Engineer: The target is a DUF4065 domain-containing protein from Alphaproteobacteria: MELSRNRYGLKKEVFAMIPASFAAKHLCEISGWRLSNLQLQKLLYLADMNFVGATGERLVDEDFEAWDYGPVLPSLYHRCKSFGSKSVPDVFWGVGSIAGRPEAEMLDTAWENLKSQSPGQLVENTHWDQGAWAKRYVPGAKGVKIATGDMIEEYRRRVQ

The starting minibinder is: MVVLATYLRVKGKMSEEDKTAFESLYEQYEKASDDGDEEAMDKFLWEMVKVLLGQQIQYQIAKGKKEKGLQ

Predicted starting complex, target first:
Amino acid sequence: MELSRNRYGLKKEVFAMIPASFAAKHLCEISGWRLSNLQLQKLLYLADMNFVGATGERLVDEDFEAWDYGPVLPSLYHRCKSFGSKSVPDVFWGVGSIAGRPEAEMLDTAWENLKSQSPGQLVENTHWDQGAWAKRYVPGAKGVKIATGDMIEEYRRRVQ
Amino acid sequence: MVVLATYLRVKGKMSEEDKTAFESLYEQYEKASDDGDEEAMDKFLWEMVKVLLGQQIQYQIAKGKKEKGLQ
Repeated sequence: MELSRNRYGLKKEVFAMIPASFAAKHLCEISGWRLSNLQLQKLLYLADMNFVGATGERLVDEDFEAWDYGPVLPSLYHRCKSFGSKSVPDVFWGVGSIAGRPEAEMLDTAWENLKSQSPGQLVENTHWDQGAWAKRYVPGAKGVKIATGDMIEEYRRRVQ
Repeated sequence: MVVLATYLRVKGKMSEEDKTAFESLYEQYEKASDDGDEEAMDKFLWEMVKVLLGQQIQYQIAKGKKEKGLQ
């Protein structure tokens, strides 16, 4: 097997996508279960955009869609929607630990650096007019998928 | 080495704590390289990338505020 490495020299084979519920549960745990559905979605997007930009592999194994208030993972949205703007409790039964995985470490990094941001600031960050959400967003439309290549390009534009 | 080149480009925007962390990891990476310990090299490389990702997230927040005019 030929080893493949990304632009930083990291072995690509160590990066395998995880289900959105595993990533969400991890974020809830490290934040002390204080995150709303909206906060989870934005934190996951910002973590994933930086992760795929740095590693070449998505953090979660489903596509974000471009909704009115920013990028959304639909499966996760529907799992959490009954709590409205309240903190999401443990609705992630059957979800195992991702401790030790690079995806978990990226979520830790994202949380540590974004935890001071309000929900509105998180939405504004994902609405960046040169970002992947802005490229795909159509007012009133749902189901418009955000392309992985656009997420990588957003990463590159943001780190310049 | 792309990670080192990236560090050198952005180090002026990093906290002293993050610069110390990166440089310590770089020294450990170099020692692992001298020892031929490829597993340790890969570990320290990922640790260095995580330090840079944290800085890049903070830079993205600061850049976004300037583009919005801090209104």

Analyst: All structures and outcomes here are computed predictions, not measurements.

Engineer: Could L53K, in the binder's third helix, weaken the interaction with the target?

Analyst: Yes, it likely weakens it greatly. Leu53 rests against the target's Asn50, Ala54 and Tyr155, whereas lysine yields no reliable bound arrangement. Burying a charge there is probably costly.

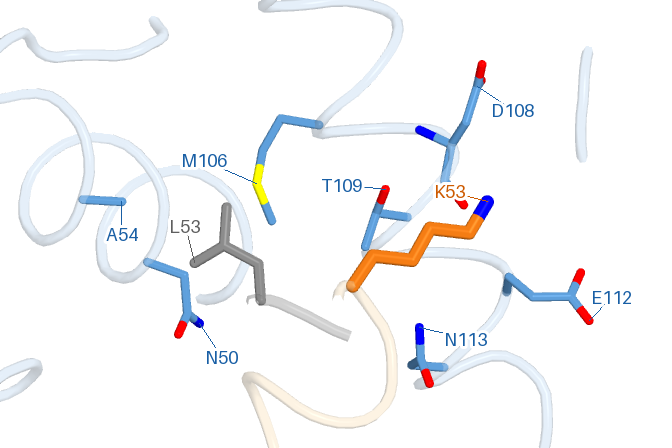
L53K is overlaid on the earlier pose, with the old side chain gray, the new one orange and target residues, including Asn50, Ala54 and Met106, blue. In every panel, a dashed line is a polar contact in that particular model; a bond that most other predictions lack is treated as absent in the text.

Engineer: True or false: with V2K, in the first helix, the binder no longer binds as well as the starting design.

Analyst: False; predicted binding is about equal. Both side chains touch the target's Arg7 and Tyr8, and lysine's like charge near Arg7 seems tolerated. Val2 stays.

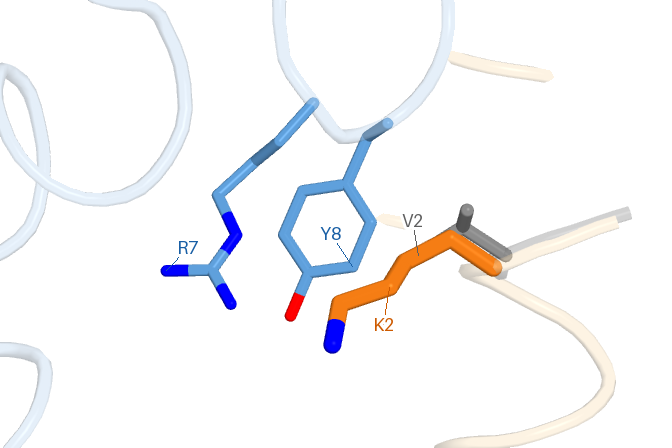
V2K is shown beside target Arg7 and Tyr8.

Engineer: Would you keep the L53R variant or drop it?

Analyst: Drop it; predicted binding suffers badly. Like lysine, arginine leaves the binder without a dependable placement, suggesting that leucine's niche suits a nonpolar side chain.

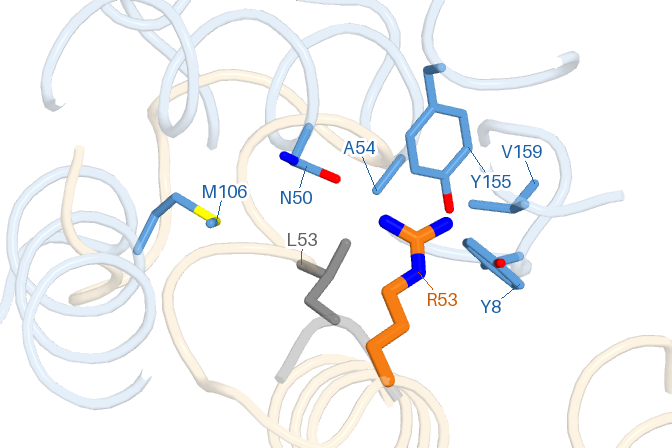
L53R is overlaid on the earlier pose near target Asn50, Ala54 and Tyr155.

Engineer: Does V49S with I57Q, both in the third helix, improve binding?

Analyst: No, predicted binding is far worse. Val49 meets the target's Tyr8 and Leu10, and Ile57 its Ala110, Asn113 and Leu114. The polar replacements give no trustworthy complex. Lost hydrophobic packing is plausible, but either swap could be responsible.

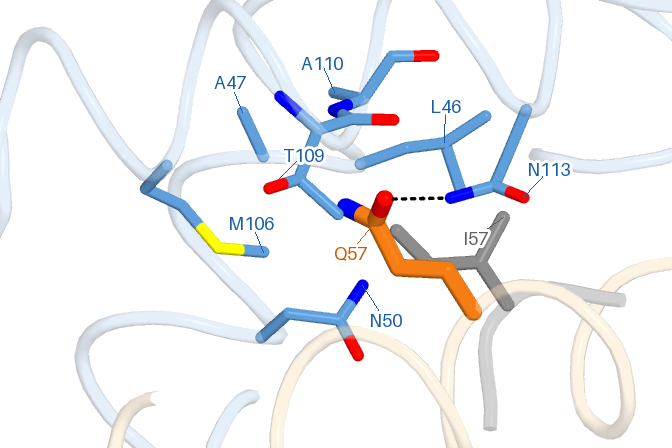
I57Q is shown with target Asn50, Ala110 and Asn113.

Engineer: Would K13N, in the first helix, make a stronger or a weaker candidate?

Analyst: Stronger, the prediction suggests. Lys13 has no steady partner, while asparagine hydrogen-bonds to the target's Gln160, which may explain the gain. Meanwhile, binder Tyr59 trades its bond to Gln160's backbone for packing, and binder Gln56 loses its bond to target Tyr155. This becomes the best design so far.

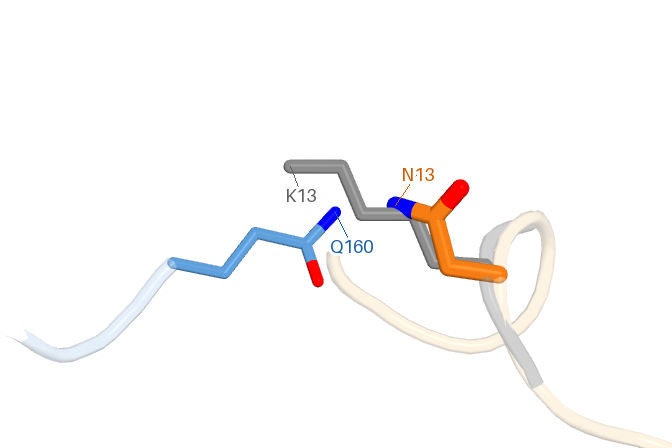
K13N is shown beside target Gln160.

Engineer: Could L53M with Q56N, in the third helix, weaken the interaction?

Analyst: Yes, a large loss is predicted. Methionine keeps leucine's contacts with the target's Asn50, Ala54 and Met106 but loses Tyr155. The shorter Asn56 hydrogen-bonds to target Asn50 instead of the Gln160 backbone. Both swaps are conservative, so shape may matter, though their effects can't be separated.

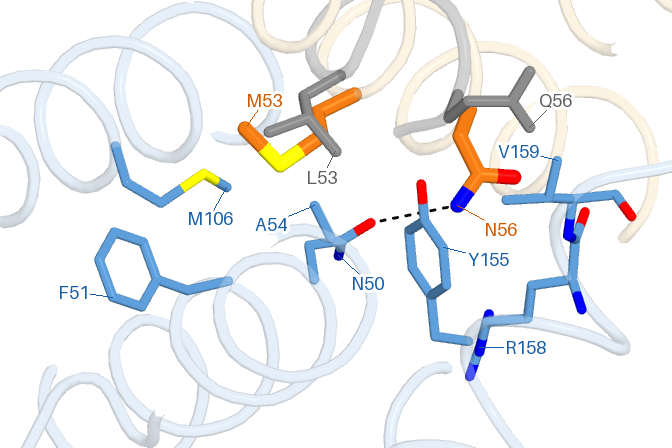
L53M and Q56N are shown among target Asn50, Met106, Tyr155 and Val159.

Engineer: True or false: with V2K and Y59S, the binder falls short of the best design so far.

Analyst: True, it is predicted to bind less well. Tyr59, in the third helix, lies against the target's Arg158, Val159 and Gln160, while the small serine finds no lasting contact. V2K alone is roughly neutral, so losing the ring is the likelier cause.

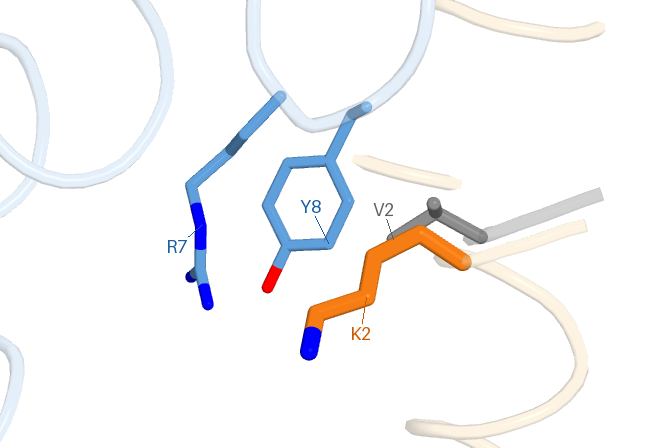
V2K is shown near target Arg7 and Tyr8.

Engineer: Would you keep or drop the third-helix variant with Q56M and E67R?

Analyst: Drop it; modelled binding suffers. Met56 touches the target's Tyr155 and Val159 but gives up glutamine's hydrogen bond to the Gln160 backbone. Arg67 leans on target Trp128, where glutamate makes a hydrogen bond. Either lost bond could matter.

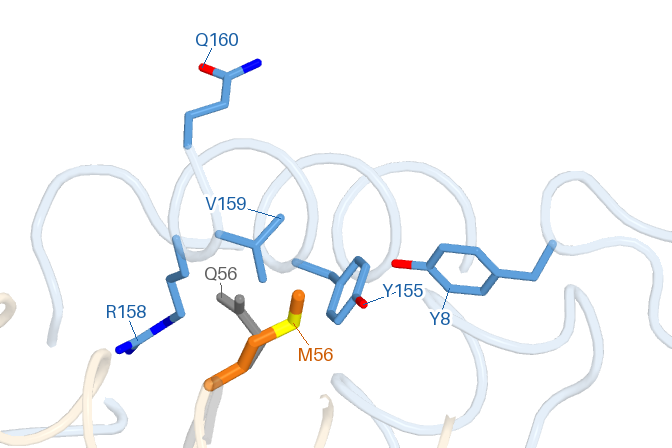
Q56M is shown with target Tyr155, Val159 and Gln160.

Engineer: Does N13K with G54K improve binding?

Analyst: No, it is predicted to make binding much worse. Restoring Lys13 removes the hydrogen bond to the target's Gln160. In the third helix, Lys54, like glycine, only grazes target Thr109 and Asn113, but binder Gln58 loses its bond to Asn113's backbone. The reversal probably contributes; the share from G54K is unclear.

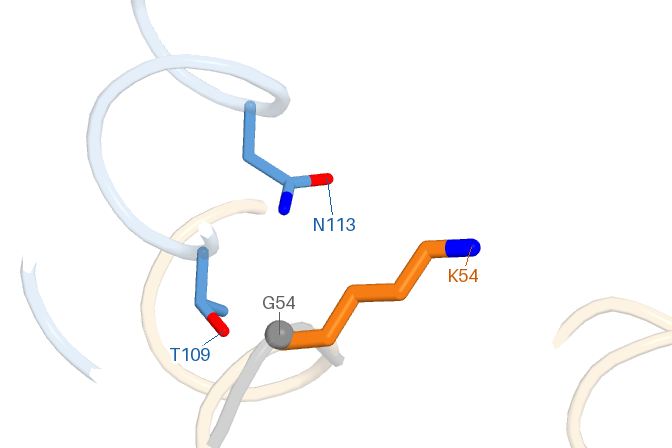
G54K is shown beside target Thr109 and Asn113.

Engineer: Would V3F with E67D make a stronger or a weaker candidate?

Analyst: Weaker, by the prediction. In the first helix, Phe3 meets the target's Tyr8 just as valine does. Asp67 loses glutamate's hydrogen bond to target Trp128, perhaps because it is too short, though neither swap is isolated.

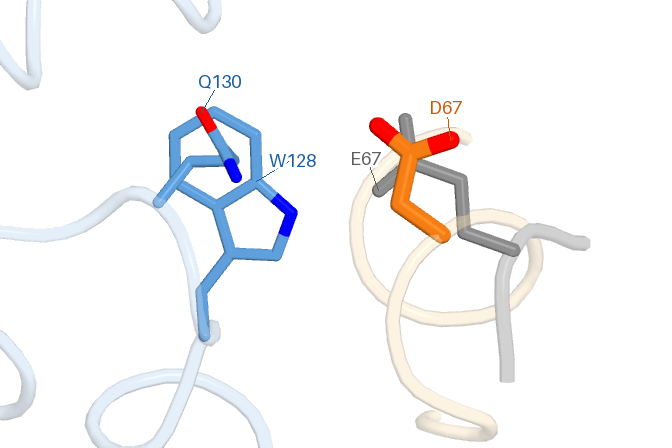
E67D is shown with target Trp128 and Gln130.

Engineer: Could W46R with G54A, both in the third helix, weaken the interaction?

Analyst: Unlikely; they are expected to strengthen it. Trp46 lies against the target's Leu10, Phe15, Phe51 and Pro102 and hydrogen-bonds to its Glu105. Arg46 runs along target Val14, Phe15 and Pro102 and forms a salt bridge with Glu105. A long chain with a positive tip plausibly suits this greasy patch beside an acid. Ala54 makes little contact, though alanine generally stabilizes helices relative to glycine.

The binder also shifts. Its Val2 and Val3 reach target Thr55, its Thr6 bonds to the backbone of target Gly53, and its Asp42 loses a salt bridge to target Arg5. Neither swap earns the credit alone, and both join K13N in the best design so far.

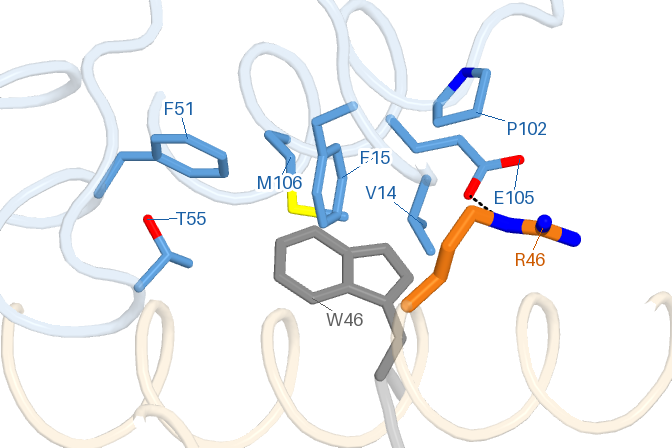
W46R is shown among target Val14, Phe15, Pro102 and Glu105.

Engineer: True or false: with R9Y and Q60W, the binder no longer binds as well.

Analyst: False; modelled binding is about the same. In the first helix, Tyr9 removes a like charge near the target's Arg156 and hydrogen-bonds to its Gln160. In the third, Trp60 keeps glutamine's bond to target Asn50 and reaches target Leu46, Leu114 and Asn125. The contacts don't explain the lack of gain, and neither swap is carried forward.

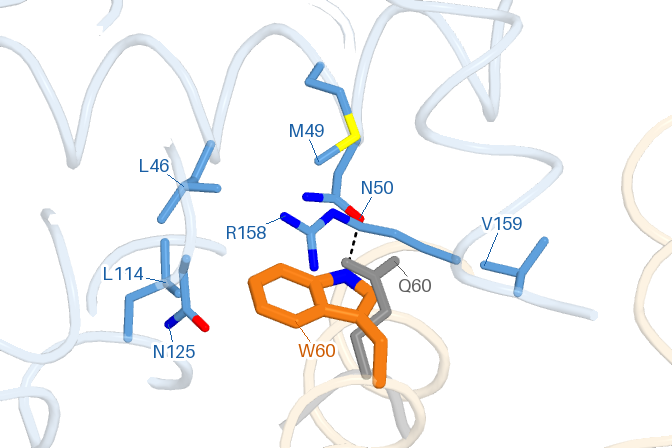
Q60W is shown with target Leu46, Asn50, Leu114 and Asn125.

Engineer: Would you keep or drop the variant with V10L and Y59I?

Analyst: Drop it; predicted binding falls sharply. In the first helix, Leu10 retains valine's contact with the target's Val159. Ile59 scarcely reaches that residue and lacks tyrosine's hydrogen bond to the target's Gln160 backbone. That again points to the tyrosine, although V10L may contribute.

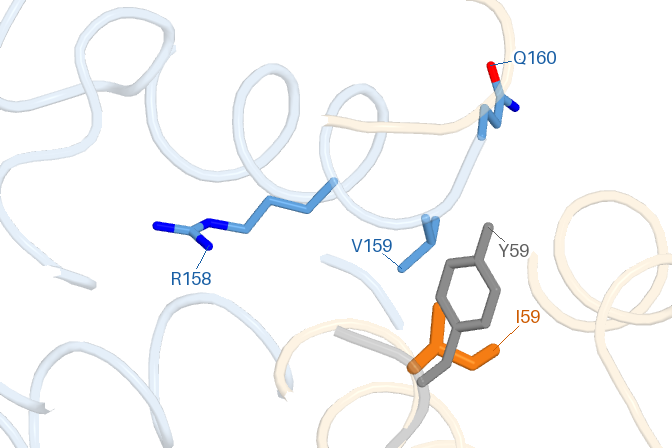
Y59I is shown beside target Arg158, Val159 and Gln160.

Engineer: Does Q60A improve binding?

Analyst: No, computed binding is far worse. Alanine still touches the target's Arg158 but loses its Val159 contact and the hydrogen bond to target Asn50. Binder Lys68 also loses its salt bridge. Since the tolerated tryptophan keeps the Asn50 bond, that bond probably matters.

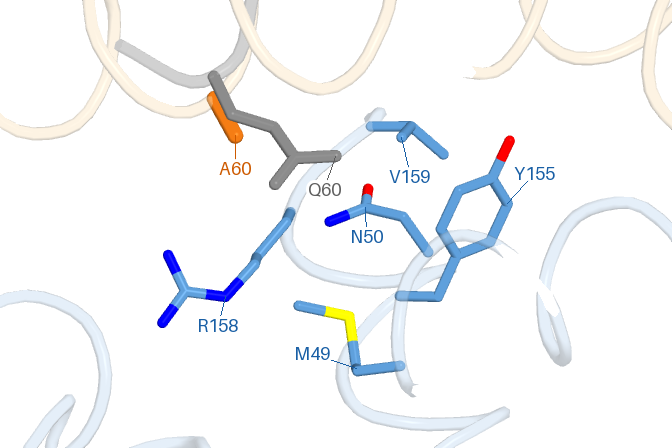
Q60A is shown with target Asn50, Arg158 and Val159.

Engineer: Would L53E make a stronger or a weaker candidate?

Analyst: Far weaker, the prediction suggests. Leu53 now nestles against the target's Asn50, Phe51 and Met106, and glutamate gives no convincing bound structure. The site apparently resists either charge.

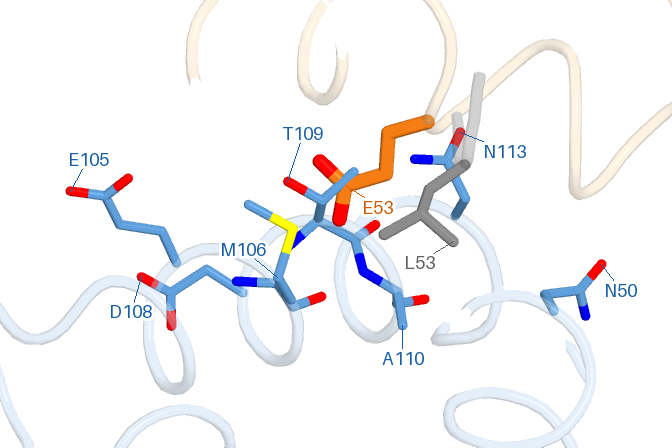
L53E is overlaid on the earlier pose near target Asn50, Met106 and Thr109.

Engineer: Could K68N, late in the third helix, weaken the interaction?

Analyst: Unlikely; predicted binding stays similar. Lys68 forms a salt bridge with the target's Glu124, which asparagine hardly reaches. That pairing may add little, as is common where water competes. Lys68 stays.

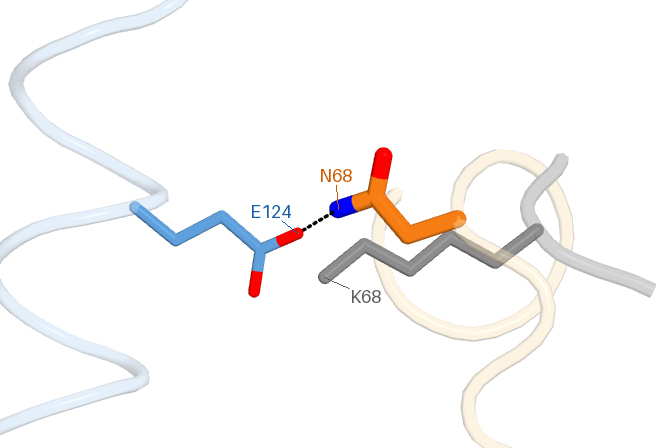
K68N is shown beside target Glu124.

Engineer: Which design is best overall?

Analyst: The one carrying K13N, W46R and G54A, predicted to bind far better than the start: MVVLATYLRVKGNMSEEDKTAFESLYEQYEKASDDGDEEAMDKFLREMVKVLLAQQIQYQIAKGKKEKGLQ

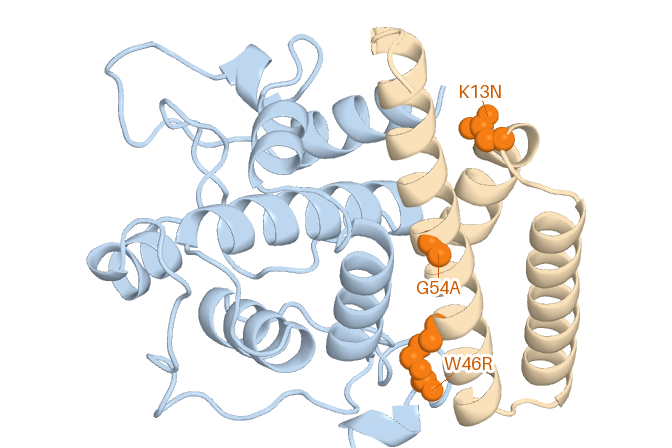
The final complex shows the target in pale blue and the binder in pale orange, with side chains changed by K13N, W46R and G54A as orange spheres.

Engineer: What does this target want from a binder?

Analyst: The predictions favor a nonpolar face on the binder's third helix: Leu53 against target Phe51 and Met106, flanked by Val49 and Ile57. They also favor a hydrogen-bonding side chain at position 60 that reaches target Asn50, and binder Tyr59 and Asn13 beside target Val159 and Gln160. Binder Arg46, facing target Glu105, is favored in combination with Ala54.

They argue most clearly against a charge at binder position 53 or alanine at 60. On the less certain evidence of paired swaps, they also discourage making 49 and 57 polar, removing the ring at 59, or replacing Gln56 and Glu67. Extra contacts alone don't guarantee better predicted binding.